# Substitutions in a minibinder against a RelE/ParE family toxin

The target was a type II toxin-antitoxin system RelE/ParE family toxin.

Target sequence: MKVVITAEALSDLETIGDYIALDNPARARTFVAQLLDKARGLGDLPQGFPLVPRYEHLGIRRRVQGNYVIFYRADEHQVTVIHILHGARDYEALLFPDA

Starting minibinder sequence: SNEVSIELVEIQYEIAFVAYEALKKRIKNKKLRRKIARKLARRAVKRLQKTKQNKKISKEEKMKKYREVLEEGKKEYGLSKEEIEKMLELLKEQ

In silico complex, binder last:
């Protein structure tokens, strides 16, 4: 299944890469590549990861990768990666602004 | 329109990384170097999107488009021939 990245998720990746690159640019490259590999794998298993608790009706799923969480939605045509956030962040305001 | 395929995002990151490393000797300011590297990468991906009809682009066609974009960077960012050839060499290994 096709995997696409939103402008918001691409900005998240840039921020993650920039943060790590302050200390270790080579590690930043490998870590971003790992996140992208996990996002790509969502195309093979679009319903394989849990829905966000308490917001299951919105159809947003999450895949954990290290200290980061890949938030995505899957429909019959594609997987859309919506955000990639540090696991300690309060993601609810970003994903569910009316909640 | 707001969405980019993951394959193109991966390409964008590889180009940005390669450009960042190739400019390291000449552009010491990390923020400026990163900005230029990202602009080159975005332009290259945009060029690939315009030429892509069936989402398959040969490595040869990719390298041709990379060279076109990097050559445009001579005027805009002062890229040297040495920097361009280093970037192309590193991108060929990918």
């Amino acid at each position: 299944m096709k995997v696409v990245i939103t402008a918001e998720a691409l900005s998240d990746l840039e921020t993650i890469g920039d943060y790590i690159a302050l200390d270790n640019p080579a590690r930043a490259r490998t870590f971003v590549a790992q996140l992208l590999d996990k996002a790509r794998g969502l195309g093979d298993l679009p319903q394989g990861f849990p829905l966000v608790p308490r917001y299951e009706h919105l159809g947003i799923r999450r895949r954990v990768q290290g200290n980061y969480v890949i938030f995505y939605r899957a429909d019959e045509h594609q997987v859309t990666v919506i955000h990639i956030l540090h696991g300690a962040r309060d993601y609810e305001a970003l994903l569910f602004p009316d909640a | 329109s707001n969405e980019v395929s993951i394959e193109l995002v991966e390409i964008q990151y590889e180009i940005a990384f390669v450009a960042y490393e190739a400019l390291k000797k000449r552009i010491k300011n990390k923020k400026l170097r990163r900005k230029i590297a990202r602009k080159l990468a975005r332009r290259a991906v945009k060029r690939l999107q315009k030429t892509k009809q069936n989402k398959k682009i040969s490595k040869e066609e990719k390298m041709k488009k990379y060279r076109e974009v990097l050559e445009e960077g001579k005027k805009e960012y002062g890229l040297s021939k040495e920097e361009i050839e280093k970037m192309l060499e590193l991108l060929k290994e990918q």

All structures and outcomes described here were predicted by computation, and none was measured experimentally.

## The helical contacts

The first design changed arginine 34 to asparagine and lysine 55 to alanine. Binder Arg34, in helix 2, had formed a salt bridge with target Asp18, while Lys55 lay in a loop without lasting target contact. Modelled in complex, the variant seemed to bind no differently from the starting sequence, which remained the template, the best design so far and the basis for the next. Asn34 hydrogen bonded to target Asp18, suggesting that a neutral polar partner could suffice.

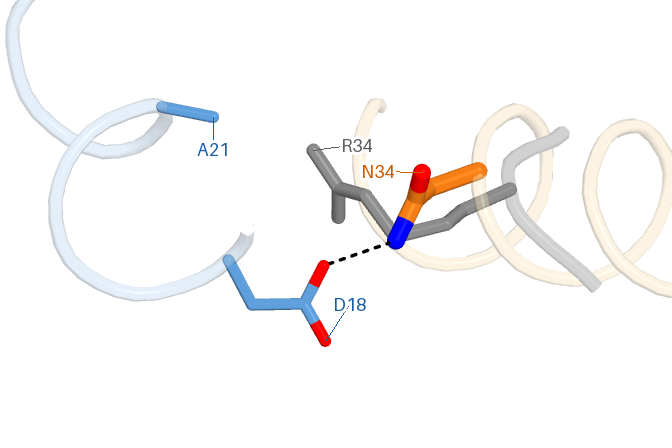
Arginine 34 to asparagine near target Asp18 and Ala21, with the old side chain gray, the new one orange and target residues blue. Dashes in these pictures mark polar contacts in a single prediction; the description keeps to bonds found in a majority of the models.

The second design changed glutamate 10 to phenylalanine and arginine 42 to proline. Binder Glu10 had rested against target Leu36 and paired with Arg40, and binder Arg42 had paired with target Glu14. This binder was predicted to be weaker than the template. Phe10 lay against target Leu36, Asp37 and Arg40, but Pro42 made no persistent contact, and binder Arg38 stopped packing against target Glu14. Proline may have disturbed helix 2, although the two effects could not be separated.

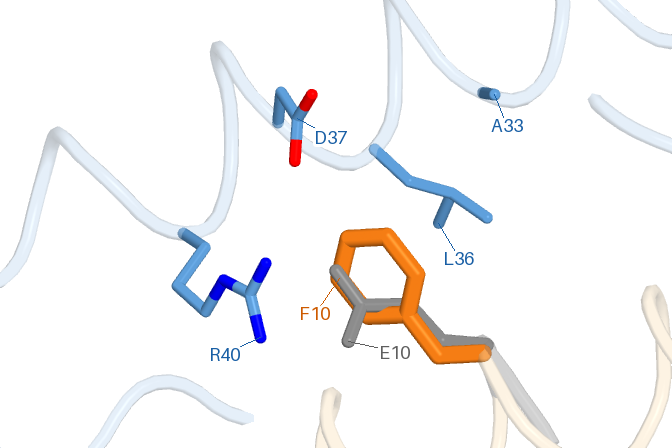
Glutamate 10 to phenylalanine beside target Leu36, Asp37 and Arg40.

## The amino-terminal segment and its surroundings

Isoleucine 6 to glutamine altered a helix 1 residue that had shared a backbone hydrogen bond with target Val3 and nestled among Val3, Ile5, Leu36, Ala39 and Arg40. Predicted binding fell far below the template's. No reliable pose emerged, plausibly because this largely hydrophobic patch could not satisfy a buried polar amide.

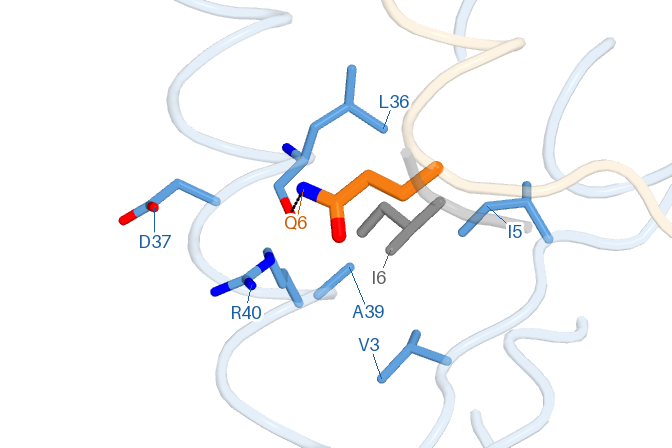
Isoleucine 6 to glutamine among target Val3, Ile5, Leu36, Ala39 and Arg40.

Serine 5 to isoleucine replaced a loop residue that had only grazed target Val3 and Val4. In computed affinity, the design was probably indistinguishable from the template. Ile5 reached target Leu10 in a shifted pose, while binder Asn2 changed partners and binder Glu3 lost target Val4 and Gln78. Gains and losses may have cancelled, and serine was retained.

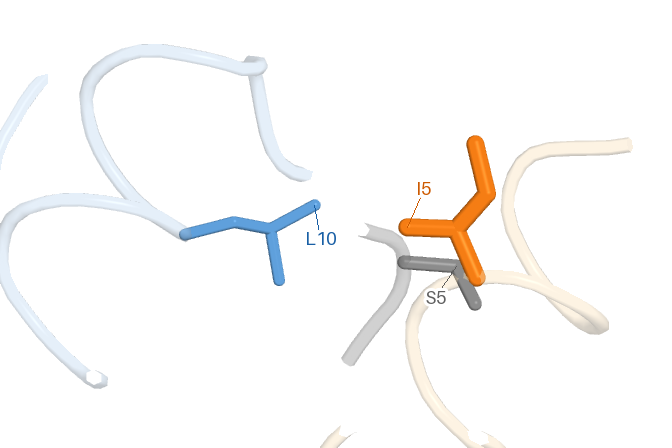
Serine 5 to isoleucine near target Leu10, with the old binder superposed on the new pose.

The next design combined isoleucine 6 to valine with glutamate 10 to methionine, altering the residue in the target's Val3 and Ile5 patch and a salt-bridge partner of target Arg40. This variant was predicted to be a stronger binder and became the template. Val6 kept the backbone bond and touched target Val3, Ile5 and Arg40, while Met10 lay along target Leu36, Asp37 and Arg40. Flexible nonpolar packing may have outweighed the lost salt bridge, but neither substitution was tested alone.

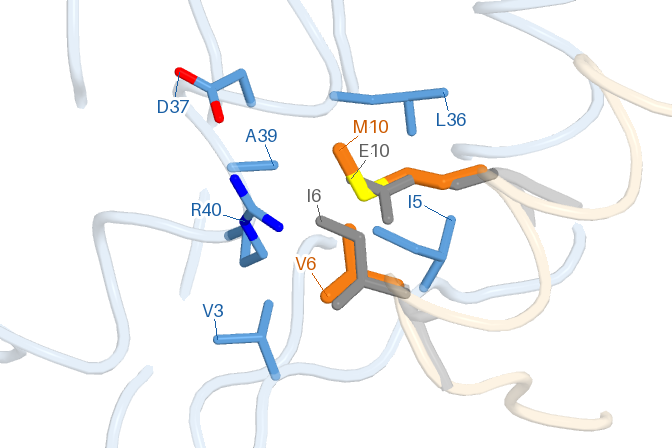
Isoleucine 6 to valine and glutamate 10 to methionine, with target Val3, Ile5, Leu36, Asp37 and Arg40.

Lysine 55 to serine revisited a loop position with no stable target partner. The variant was expected to bind about as well as the template and was not carried forward. Ser55 also made no lasting contact, consistent with a position outside the interface.

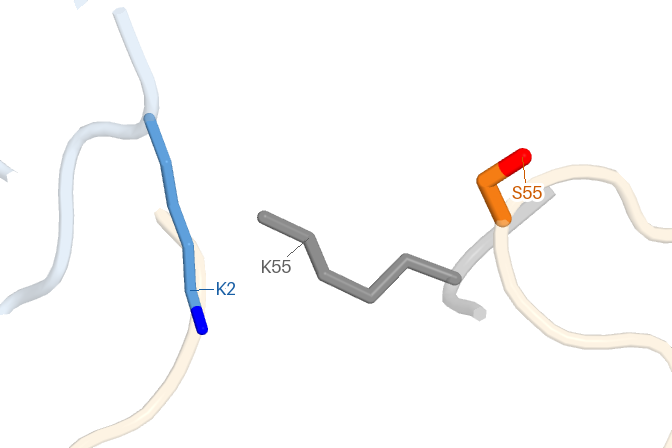
Lysine 55 to serine, with target Lys2.

Glutamate 3 to serine was then paired with valine 6 to methionine. Binder Glu3 had touched target Val4 and hydrogen bonded to Gln78, and binder Val6 had occupied the hydrophobic patch. Modelled with the target, the variant seemed a far weaker binder than the template. It had no dependable pose. Methionine may have fitted poorly where compact, branched residues sat, though removing Glu3 could also have contributed.

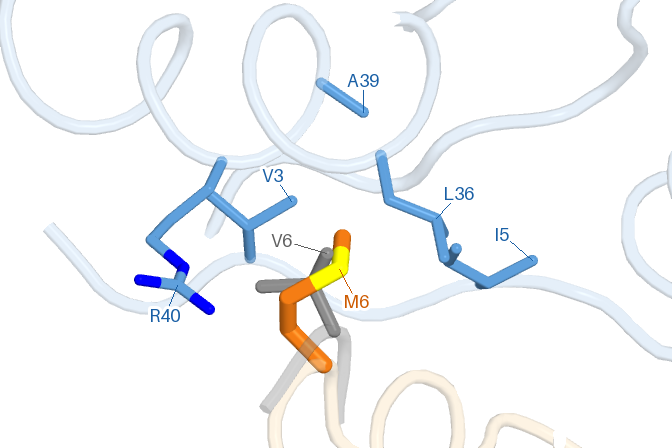
Valine 6 to methionine among target Val3, Ile5, Leu36, Ala39 and Arg40.

Asparagine 2 to threonine changed a loop residue whose backbone had hydrogen bonded to that of target Ala7. The resulting binder was a weaker candidate than the template in the prediction. Thr2 lacked that bond and only brushed target Val4 and Ile5, perhaps because its branching favored a different backbone conformation.

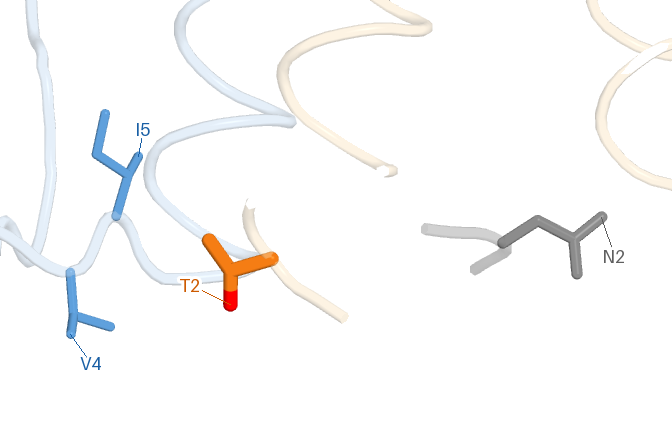
Asparagine 2 to threonine near target Val4 and Ile5, with the old binder superposed on the new pose.

## Helices 1 and 2 and the adjoining loops

Another design joined asparagine 2 to aspartate with tyrosine 13 to serine. Binder Asn2 had bonded to target Ala7, while binder Tyr13 had touched target Val32 and Leu36 and hydrogen bonded to the backbone of Glu14. Computed binding was sharply reduced relative to the template. The binder could not be placed with confidence. Losing the aromatic ring was a plausible cause, but the new charge at position 2 could not be excluded.

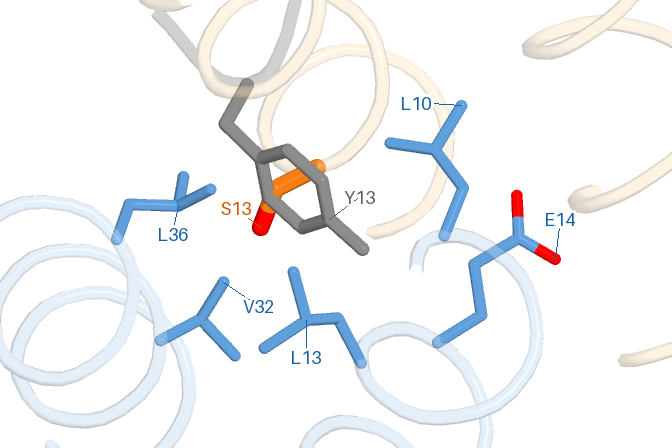
Tyrosine 13 to serine, with target Leu10, Leu13, Glu14, Val32 and Leu36.

Valine 4 to leucine came with arginine 38 to histidine. Binder Val4 had paired its backbone with target Ile5, and binder Arg38 had formed a salt bridge with target Asp18. The predicted association was much looser than the template's. In a shifted pose, Leu4 and Val6 lost their backbone bonds to the target strand, and His38 scarcely reached target Asp18. Two anchors thus appeared weakened, and either substitution could have been responsible.

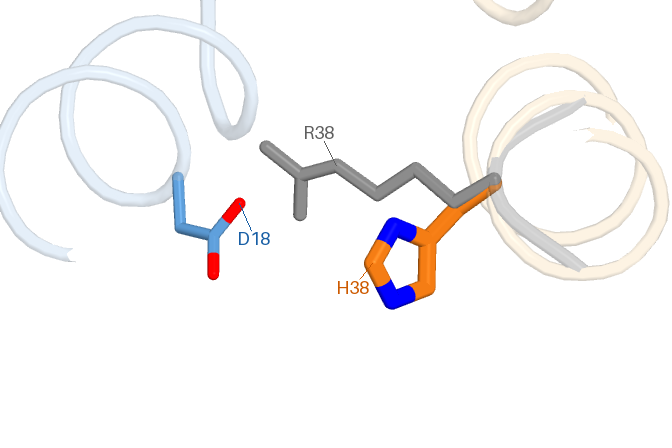
Arginine 38 to histidine near target Asp18, with the old binder superposed on the new pose.

Valine 6 to asparagine and lysine 55 to asparagine altered, respectively, the residue against target Val3, Ile5 and Arg40 and one without a steady partner. This variant was predicted to be a far weaker binder than the template. No trustworthy pose was obtained. Since position 55 had tolerated other residues, polarity at position 6 was the likelier cause, as with glutamine.

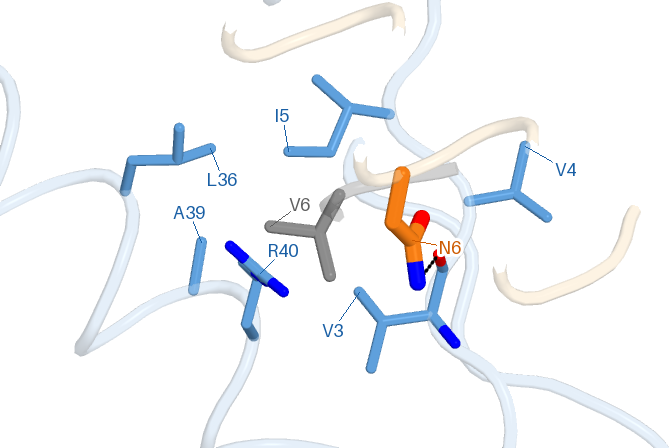
Valine 6 to asparagine among target Val3, Ile5, Leu36 and Arg40.

Glutamate 7 to isoleucine and glutamine 12 to valine changed helix 1 residues with only glancing contacts, the former with target Val3 and Arg40 and the latter with target Leu10. Against the target, the variant was expected to bind far worse than the template. Its placement was uncertain, and the sparse original contacts did not explain the loss. Two additional β-branched residues might have destabilized the helix.

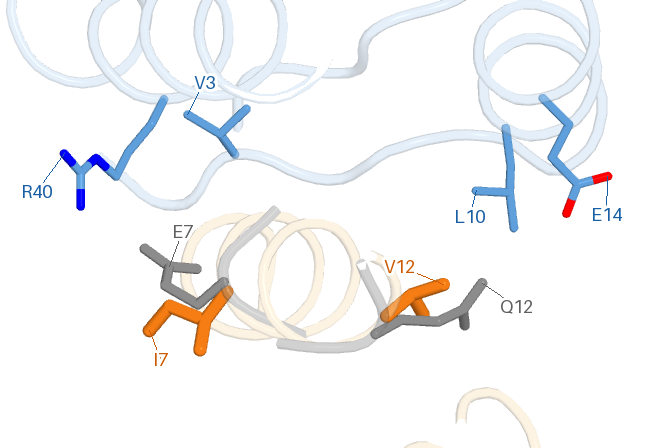
Glutamate 7 to isoleucine and glutamine 12 to valine, superposed on the template's pose, with target Val3, Leu10, Glu14 and Arg40.

Threonine 51 to isoleucine and lysine 52 to alanine replaced helix 2 residues that had no sustained target contact. In the modelled complex, the variant seemed a far stronger binder, and it became the template. Neither new residue engaged the target, although binder Glu7 gained packing and a salt bridge with target Arg40. The benefit was presumably indirect, perhaps through a steadier fold, and could not be assigned to either substitution.

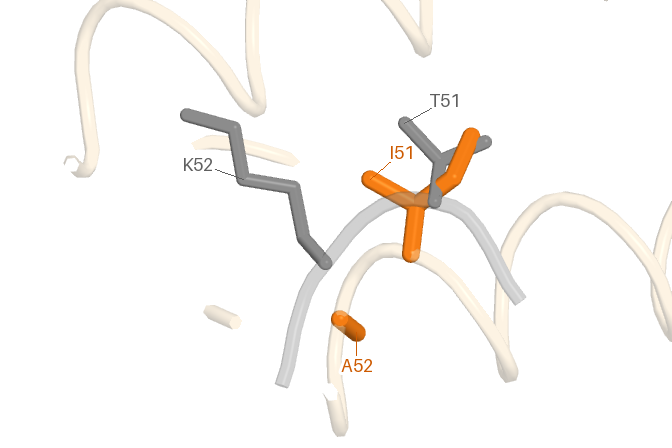
Threonine 51 to isoleucine and lysine 52 to alanine, with no target residue near enough to draw.

Tyrosine 13 to phenylalanine removed the hydroxyl from a residue that, in this template, had touched only target Val32. The binder was predicted to be stronger and was adopted as the template. Phe13 contacted target Leu10, Leu13, Glu14, Val32 and Leu36, and binder Arg38 gained a hydrogen bond to the backbone of target Glu14. Without a hydroxyl to accommodate, the ring probably settled better into this mostly nonpolar site.

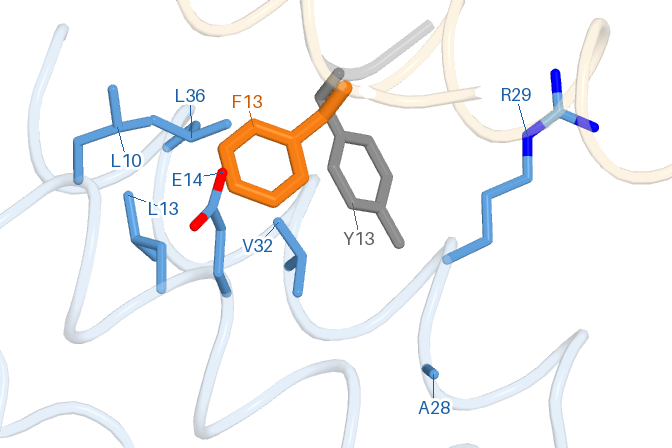
Tyrosine 13 to phenylalanine among target Leu10, Leu13, Glu14, Val32 and Leu36.

Methionine 10 to valine was combined with arginine 38 to lysine. Binder Met10 had touched target Leu36, while binder Arg38 had engaged target Glu14 and Asp18. Predicted binding appeared unchanged, and the template was kept. Val10 still touched target Leu36, and Lys38 retained the salt bridge to target Asp18 but lost Glu14. Preserved chemistry, with new packing such as binder Val9 against target Leu10, may have compensated.

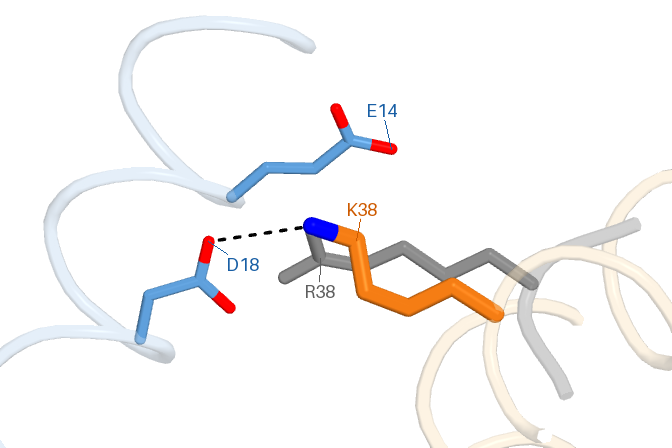
Arginine 38 to lysine beside target Glu14 and Asp18.

Valine 4 to isoleucine enlarged the loop residue whose backbone had bonded to target Ile5. Computed affinity was probably indistinguishable from the template's, and valine stayed. Ile4 kept the bond and added packing against target Ile5, which apparently contributed little.

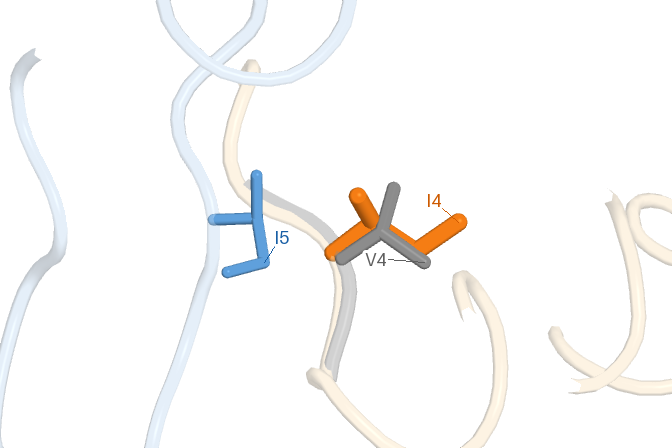
Valine 4 to isoleucine beside target Ile5.

## The whole interface

The best design carried Val6, Met10, Phe13, Ile51 and Ala52, and was predicted to bind far better than the starting sequence, with a confidently modelled interface.

Final sequence: SNEVSVELVMIQFEIAFVAYEALKKRIKNKKLRRKIARKLARRAVKRLQKIAQNKKISKEEKMKKYREVLEEGKKEYGLSKEEIEKMLELLKEQ

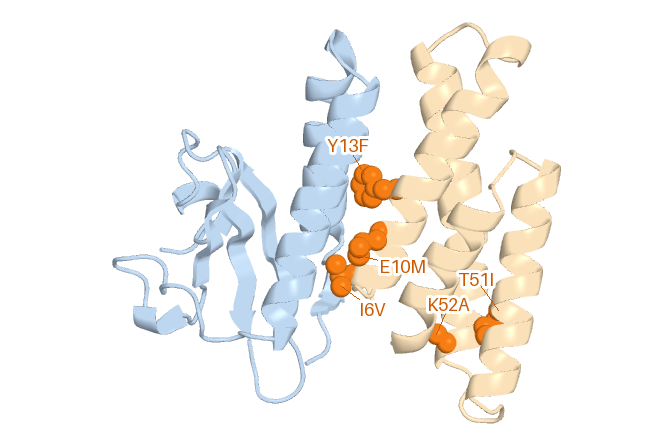
The final complex, with the target pale blue, the binder pale orange and side chains differing from the start as orange spheres.

The predictions favored backbone pairing of binder positions 4 and 6 with target Ile5 and Val3, with valine or isoleucine at both binder positions. They also favored a nonpolar face on helix 1: Val9, methionine or valine at position 10 against target Leu36, and phenylalanine over tyrosine at position 13. Complementary charges bordered this face, with binder Glu7 and Glu93 meeting target Arg40, binder Glu14 and Glu83 meeting target Arg29, and binder Arg34 and Arg38 meeting target Asp18. Away from the interface, binder Ile51 and Ala52 were favored as a pair, while position 55 seemed to matter little.

The predictions argued against polar residues at binder position 6 and threonine at position 2. On the less certain evidence of paired substitutions, they also disfavored methionine at 6, serine at 13, proline at 42, leucine at 4 with histidine at 38, and β-branched residues at 7 and 12 together.